A binder for this site must cover oily side chains that lie among charged groups and exposed backbone, without stripping water from a polar group and leaving it unpaired. The target is a DNA repair protein from Pontixanthobacter, possibly a single domain of it, and the binder is a nanobody. Nothing here has been made or assayed; all structures and binding effects are computed.

Target: MTFLTYLRERLCRGAKEHLLVIFCDRQGRYLEDAEMGWGTSHSIHLNIAQLFRRALSIDAASMVLAHNHPSGSCHPSEDDIEATRKLVSAGSLLGFEIKDHIIVTQKMAYSMRAGGQL

Starting nanobody: QVQLVESGGGLVQAGDSLTLSCAASGRTSSINAMGWFRQHPGKEREFVASIVLSYNFTYYADSVKGRFTISRDDVKNMVYLQMNSLKPEDTAVYYCAAEYAPGPAYDLDDLDYWGQGTQVTVSS

A model of the two together, with the target as the first chain:
């Protein structure tokens, strides 16, 4: 199971959006993950303070975000993009890297880093 | 579009170390991740380790955490699996796999390329 299909299996469960945050150390090694926040079928809500409280408590240096769109469209909404850019800006001030935000559906995935939104 | 060639397999004793290598060629600029899978006799292939090349994220199966390390050489388009503290249960054919993702949007059913496999045998 590759990384993207792992994310599909983890996130594409039923009709609700789920957000997965994968926290990593300075070498990019997995520390832990957590489901945080949720959204509509096309967008998610991020609690930036909660994310950084968790990151600091486990001494993480970076994170990867992933969420699903039950609608079947892997394209990020404007709200997804805005929330992600705010998180990147806050991370930059804290010396913390947001590596990517990935949207998955049953058939498709989208990388905001590869798409230039991050 | 991508070709993968594994090397480094062999026969070792329990407790030994071994390094597997995977050379990627072809359209390597569109490889998003590379990883290792293994197949025990009579069983399905199982995940071992992967590395996401664009942001250096690594992930391991629970059975190998702390013993195996995946790494890469950006210049040579090589991915390595360092296997330490080998156990007889690690005996399997090890396959290199690549997740080919040429754009920001990917079809999850069309991602994977596979090598031919290399045998690792760990005797007690």
């Amino acid at each position: 199971m590759t990384f993207l299909t792992y994310l599909r299996e983890r996130l594409c469960r039923g009709a609700k959006e789920h957000l997965l945050v994968i926290f990593c150390d300075r070498q990019g090694r997995y520390l832990e993950d957590a489901e945080m926040g949720w959204g509509t079928s096309h967008s998610i809500h991020l609690n930036i303070a909660q994310l950084f409280r968790r990151a600091l408590s486990i001494d993480a240096a970076s994170m990867v975000l992933a969420h699903n769109h039950p609608s079947g469209s892997c394209h990020p909404s404007e709200d997804d993009i805005e929330a992600t850019r705010k998180l990147v800006s806050a991370g930059s001030l804290l010396g913390f890297e947001i590596k990517d935000h990935i949207i998955v559906t049953q058939k498709m995935a989208y990388s905001m880093r590869a798409g230039g939104q991050l | 579009q991508v070709q993968l060639v594994e090397s480094g397999g062999g026969l070792v004793q329990a407790g030994d170390s071994l390094t597997l290598s995977c050379a990627a060629s072809g359209r390597t600029s569109s490889i998003n991740a590379m990883g290792w899978f293994r197949q025990h006799p009579g069983k399905e292939r199982e995940f071992v380790a992967s590395i996401v090349l664009s942001y250096n994220f690594t992930y391991y199966a629970d059975s190998v955490k702390g013993r195996f390390t995946i790494s890469r050489d950006d210049v040579k388009n090589m991915v390595y699996l360092q296997m330490n503290s080998l156990k007889p249960e690690d005996t399997a054919v090890y396959y290199c796999a690549a997740e080919y993702a040429p754009g920001p949007a990917y079809d999850l059913d069309d991602l994977d390329y596979w090598g031919q496999g290399t045998q690792v045998t760990v005797s007690s």

Numbering runs sequentially along each chain and follows no antibody scheme. The nanobody engages mainly through its CDR2 and CDR3 loops. Each variant is built on, and compared with, the best design so far, called the parent.

## Variant 1: Y55W and E99G

Predicted binding of the Y55W/E99G variant is far weaker than the parent's. In the parent, Tyr55 of CDR2 lies against target Val64, Lys99, Asp100 and Arg113 and hydrogen-bonds to Asp100. Glu99 of CDR3 hydrogen-bonds to target Thr2 and the backbone of Leu4. One mutation enlarges a ring and the other deletes a side chain, but the variant has no reliable placement on the target, and their effects cannot be separated.

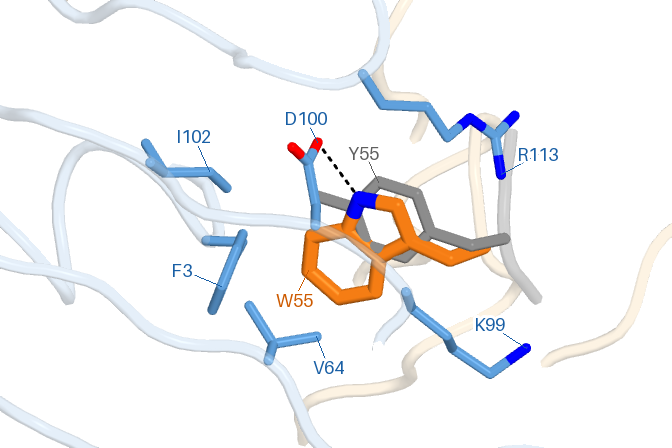
Y55W near target Val64, Lys99, Asp100 and Arg113, with the old side chain gray, the new one orange and target residues blue. Here and below, any dashes link polar atoms that lie close in one sampled model; the text counts only contacts that most of the models share.

## Variant 2: F57E

With F57E, binding would probably be severely compromised. Phe57 of CDR2 covers target Phe3, Ile22, Cys24 and Tyr30, and no dependable complex emerges once it is replaced. A likely reason is that a carboxylate would give up its water on this largely nonpolar patch with no compensating charge.

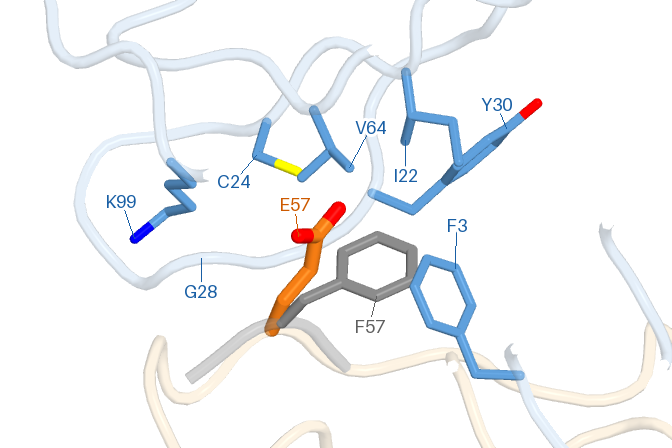
F57E laid onto the parent's pose, near target Phe3, Ile22, Cys24 and Tyr30.

## Variant 3: Y55D

Against the parent, Y55D is predicted to bind far more weakly. Its position on the target is uncertain. Although target Lys99 and Arg113 offer positive charge, aspartate is probably too short to replace the ring's packing, and target Asp100 may repel it.

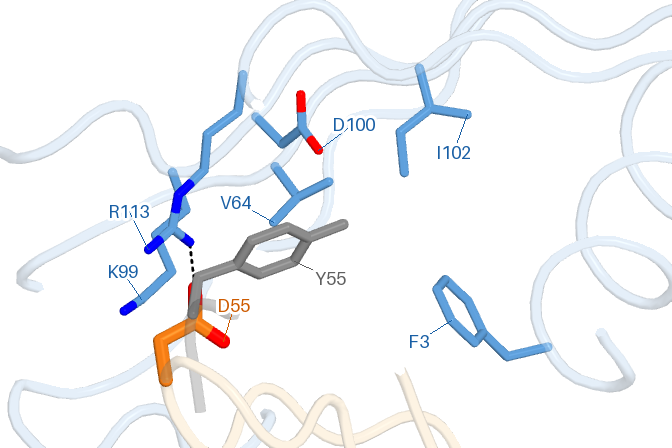
Y55D near target Val64, Lys99, Asp100 and Arg113.

## Variant 4: E99T

E99T is expected to leave the nanobody much less able to bind. Again, no trustworthy pose results. Threonine can form hydrogen bonds, but presumably lacks the reach and charge that suit glutamate to target Thr2 and the Leu4 backbone. Backbone NH groups at the start of a helix, as here, are good partners for a carboxylate.

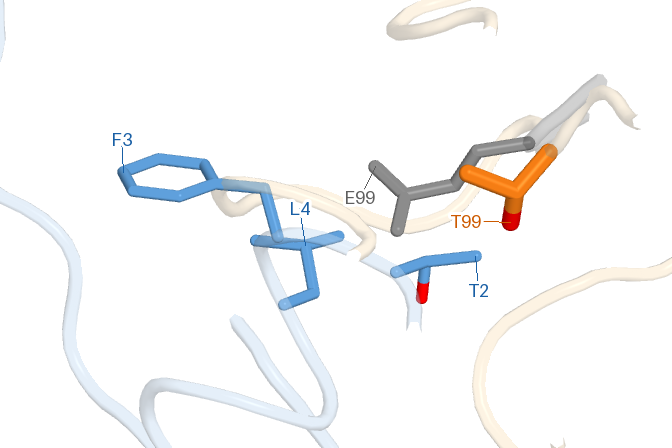
E99T laid onto the parent's pose, near target Thr2, Phe3 and Leu4.

## Variant 5: F57L and D107P

The F57L/D107P variant has stronger modelled binding than the parent. Leu57 keeps target Phe3, Cys24 and Tyr30 but loses Ile22. In CDR3, Asp107 rests on target Met108, whereas Pro107 only grazes that residue and target Lys107. Binder Tyr106 and Leu111 also lose contact with target Ser111 and Leu4, respectively.

These contacts do not explain the gain. Proline may stiffen the loop in a useful shape, but neither mutation can be credited alone. Both pass into the new parent.

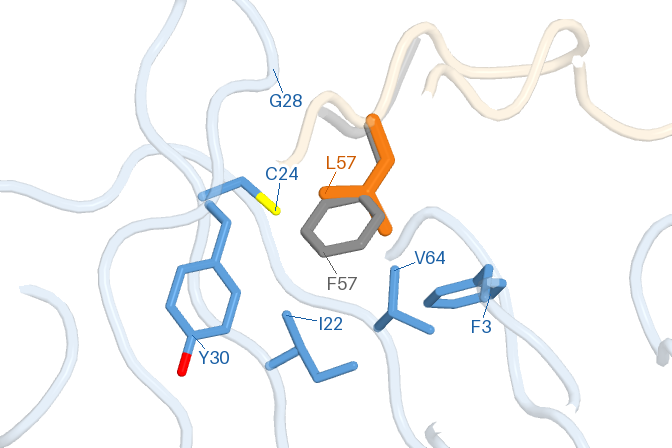
F57L near target Phe3, Ile22, Cys24 and Tyr30.

## Variant 6: L108E

Introducing L108E would probably impair binding. Leu108 of CDR3 packs against target Leu4, Arg8, Lys107 and Met108. Glutamate keeps the backbone hydrogen bond to Lys107 and forms a salt bridge with Arg8, but gives up the other packing. The ion pair apparently cannot repay the lost nonpolar contact.

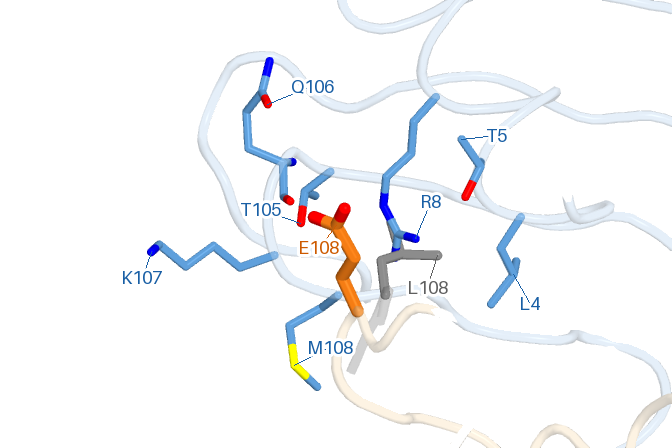
L108E near target Leu4, Arg8, Lys107 and Met108.

## Variant 7: Y55W

Y55W alone and the parent come out about equivalent in predicted binding. Tryptophan retains target Val64, Lys99 and Asp100, hydrogen-bonds to Asp100, and trades Arg113 for Phe3 and Ile102. Meanwhile, binder Val52 and Leu57 lose target Phe3, and framework Phe37 loses target Met1, so gains and losses may cancel. Tyr55 stays. This tolerance points to E99G as the likelier cause of the first variant's loss, although the parent differs.

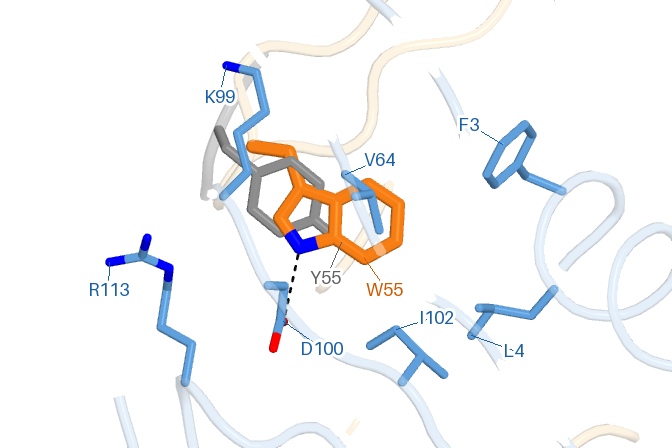
Y55W near target Phe3, Val64, Lys99, Asp100 and Ile102.

## Variant 8: S54A

S54A is expected to make the nanobody better able to bind. In this parent, Ser54 of CDR2 has no lasting contact with the target. Alanine just brushes target Arg113, while neighboring Tyr55 gains target Phe3. Removing a hydroxyl with no partner on the target may help the loop settle. This variant becomes the parent.

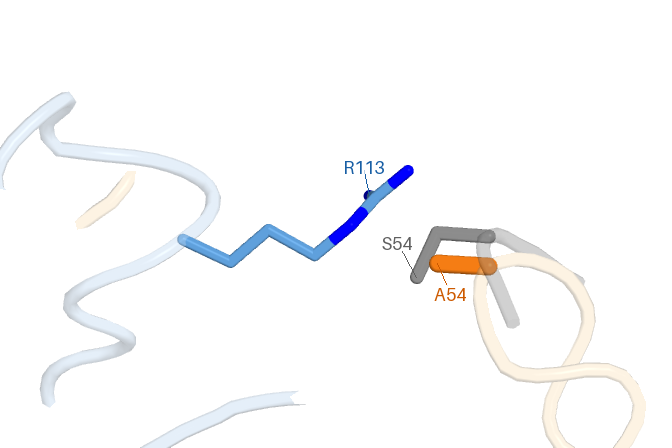
S54A beside target Arg113.

## Variant 9: A54Y

Computed binding of the A54Y variant falls far below the parent's. The new ring packs on target Arg113, but binder Tyr55 loses that residue. In CDR3, Glu99 loses a hydrogen bond to the target's Phe3 backbone and Ala105 leaves target Tyr110, although Leu111 gains target Thr2. Bulk at position 54 seems to unsettle both loops.

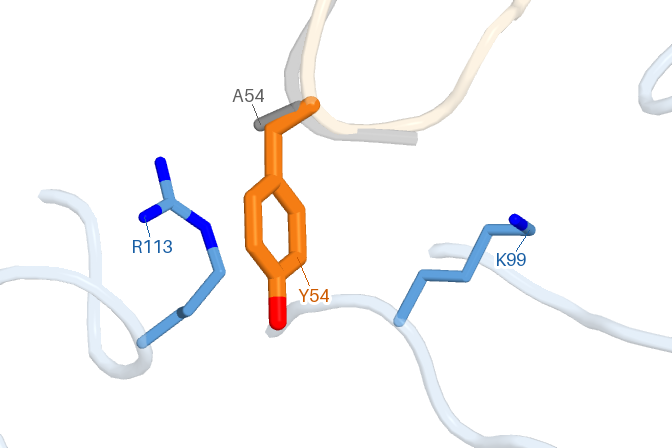
A54Y near target Lys99 and Arg113.

## Variant 10: E99K and P107L

Making E99K and P107L together would probably damage binding severely. The parent's Glu99 hydrogen-bonds to the backbone of target Phe3 and Leu4, and its Pro107 rests on target Met108; the variant cannot be placed reliably. Lysine cannot accept those hydrogen bonds, which fits the other losses at position 99, but removing proline may also contribute.

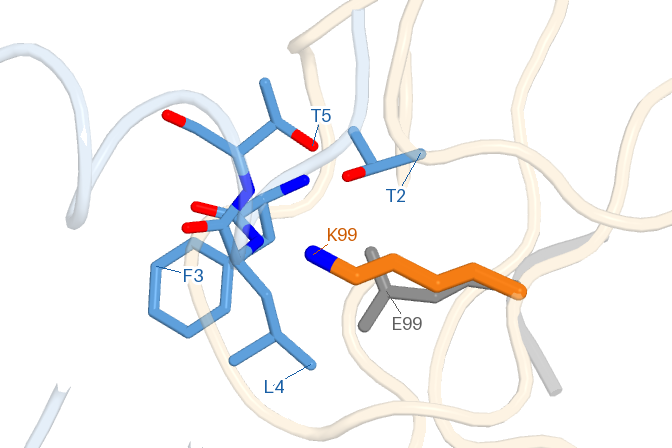
E99K laid onto the parent's pose, near target Thr2, Phe3, Leu4 and Thr5.

## Variant 11: Y106I

Set against the parent, Y106I is the stronger predicted binder. Like tyrosine, this CDR3 isoleucine touches target Leu4 and pairs its backbone with target Ala109, though it no longer packs on Ala109. Binder Asp112 gains a hydrogen bond to target Thr2, while binder Tyr55, Leu57 and Ala105 lose target Arg113, Phe3 and Tyr110, respectively.

The contacts give no clear explanation. Beta-branched residues favor an extended backbone, so isoleucine may support the pairing with the target's strand. Y106I is carried forward.

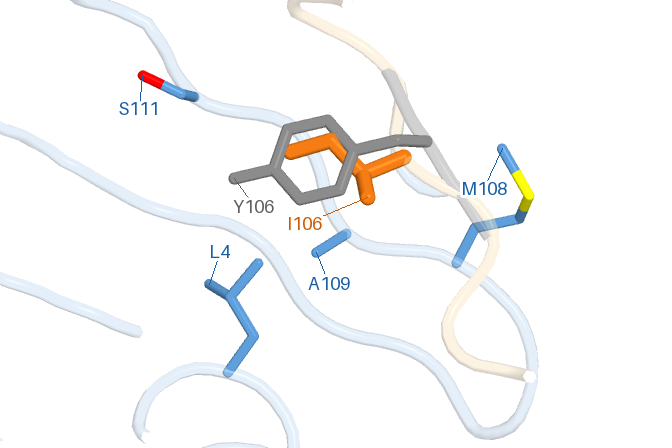
Y106I near target Leu4, Met108, Ala109 and Ser111.

## Variant 12: Y59M and L108V

The Y59M/L108V variant is expected to be less able to bind. Met59 of CDR2 keeps target Tyr30 and adds Phe3 and Tyr6. Val108 exchanges target Ala109 for Thr5, and binder Asp109 gains a salt bridge to target Arg8. However, binder Asn56 loses its hydrogen bond to the target's Gln27 backbone, and binder Leu57 shifts from target Cys24 to Phe3. The added contacts may come with a poorer fit, but neither mutation can be singled out.

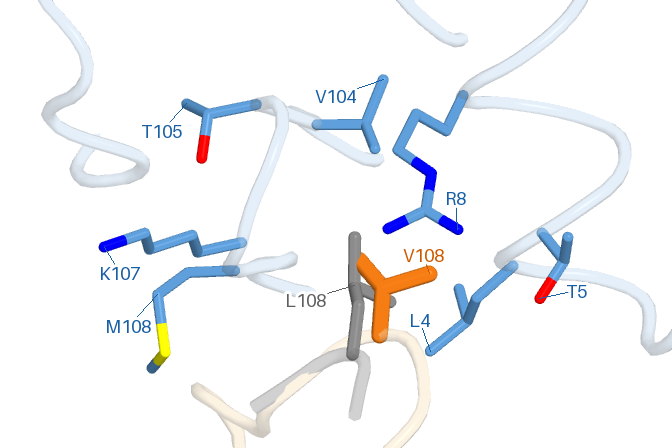
L108V near target Leu4, Thr5, Arg8, Lys107 and Met108.

## Variant 13: L57M

Modelled binding of the L57M variant is on par with the parent's. Methionine keeps target Cys24 and swaps Tyr30 for Phe3, while binder Asn56 loses its bond to target Gln27. The patch seems to accept several nonpolar shapes. Leu57 stays.

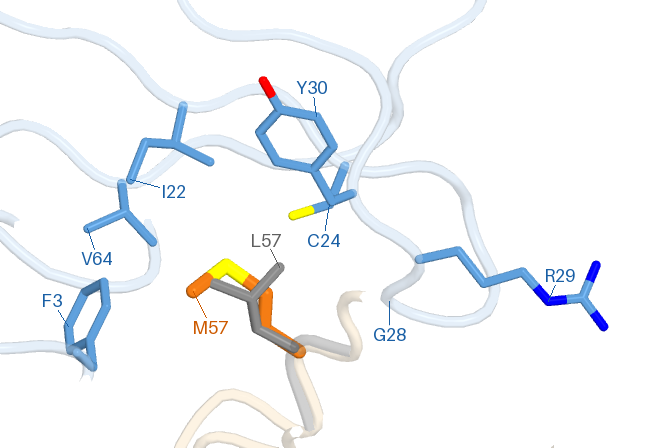
L57M near target Phe3, Cys24 and Tyr30.

## Variant 14: L108E

In the present parent, L108E would probably weaken binding greatly. Glutamate keeps the backbone bond to target Lys107 and touches Arg8, this time without a salt bridge, and loses target Leu4, Met108 and Ala109. Among other shifts, binder Glu99 and Asn56 lose hydrogen bonds to target Thr2 and Gln27. Losing nonpolar packing with no ion pair in return may explain the larger penalty.

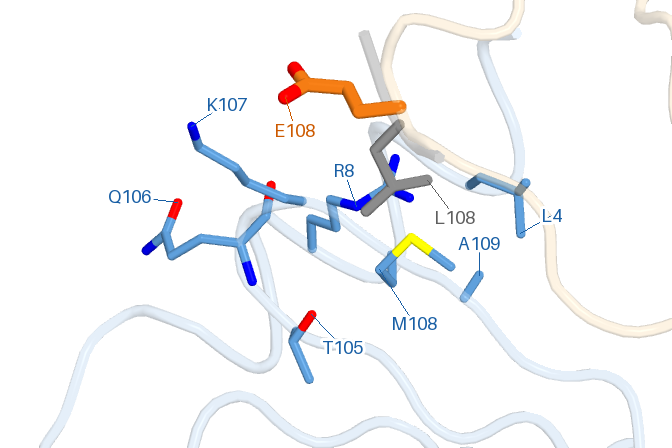
L108E near target Leu4, Arg8, Lys107, Met108 and Ala109.

## Variant 15: T58Q

T58Q and the parent are roughly equal in computed binding. Both residues at this CDR2 position pair their backbone with target Gly28 and Tyr30. Glutamine adds a hydrogen bond to the target's Gln27 backbone and packs on Arg29, and binder Leu57 regains target Phe3. The shared backbone bonds probably matter more than these additions. Thr58 stays.

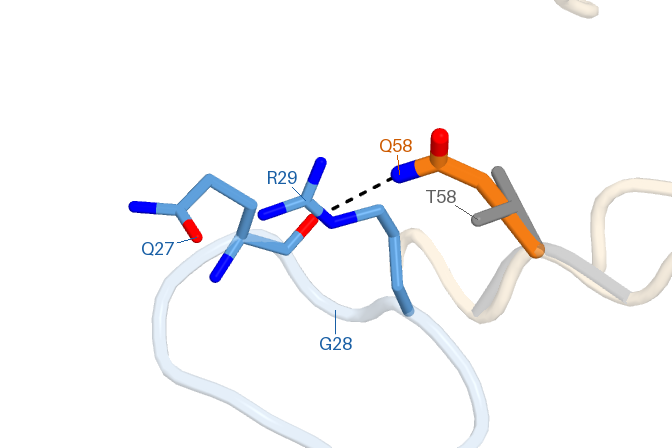
T58Q near target Gln27, Gly28 and Arg29.

## Variant 16: D109Q

D109Q is expected to leave the nanobody about as able to bind as before. Asp109 of CDR3 only skims target Arg8 in this parent, and glutamine makes no persistent contact, so there is apparently little to lose. Asp109 stays.

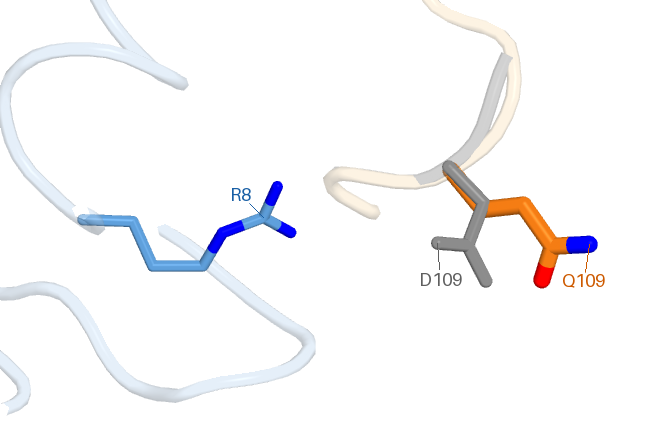
D109Q beside target Arg8.

## What the target asks of a binder

The best design is variant 11, which carries S54A, F57L, Y106I and D107P. It is predicted to bind far better than the starting nanobody, and its interface is modelled with confidence.

Final nanobody: QVQLVESGGGLVQAGDSLTLSCAASGRTSSINAMGWFRQHPGKEREFVASIVLAYNLTYYADSVKGRFTISRDDVKNMVYLQMNSLKPEDTAVYYCAAEYAPGPAIPLDDLDYWGQGTQVTVSS

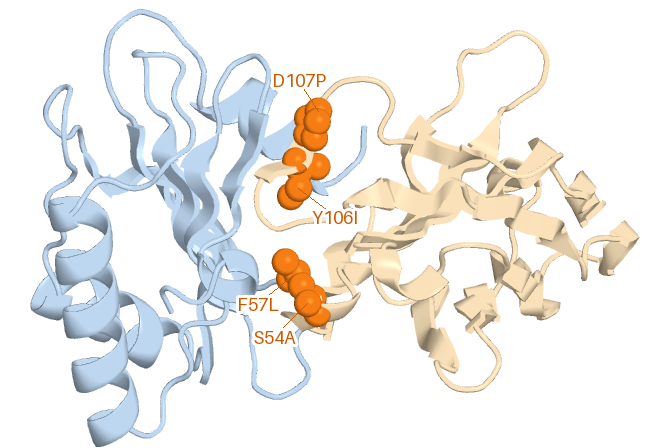
The final complex, with the target pale blue, the binder pale orange and the side chains that differ from the start as orange spheres.

In CDR2, the predictions favor a large aromatic residue at 55 that can cover target Val64 and Lys99 and hydrogen-bond to Asp100. They favor a nonpolar residue at 57, against target Cys24 and Tyr30, and a small one, alanine, at 54. Position 58 appears to work through its backbone.

In CDR3, they favor glutamate at 99, facing the start of the target's first helix, and leucine at 108, against target Leu4 and Met108. The backbones of binder residues 104, 106 and 108 pair with target Ser111, Ala109 and Lys107. Isoleucine suits 106, and proline at 107 is favored only as tested, together with Leu57.

The predictions argue against acidic residues at binder positions 55, 57 and 108, a bulky ring at 54, and replacing Glu99. An added salt bridge to target Arg8 is not expected to make up for lost nonpolar packing.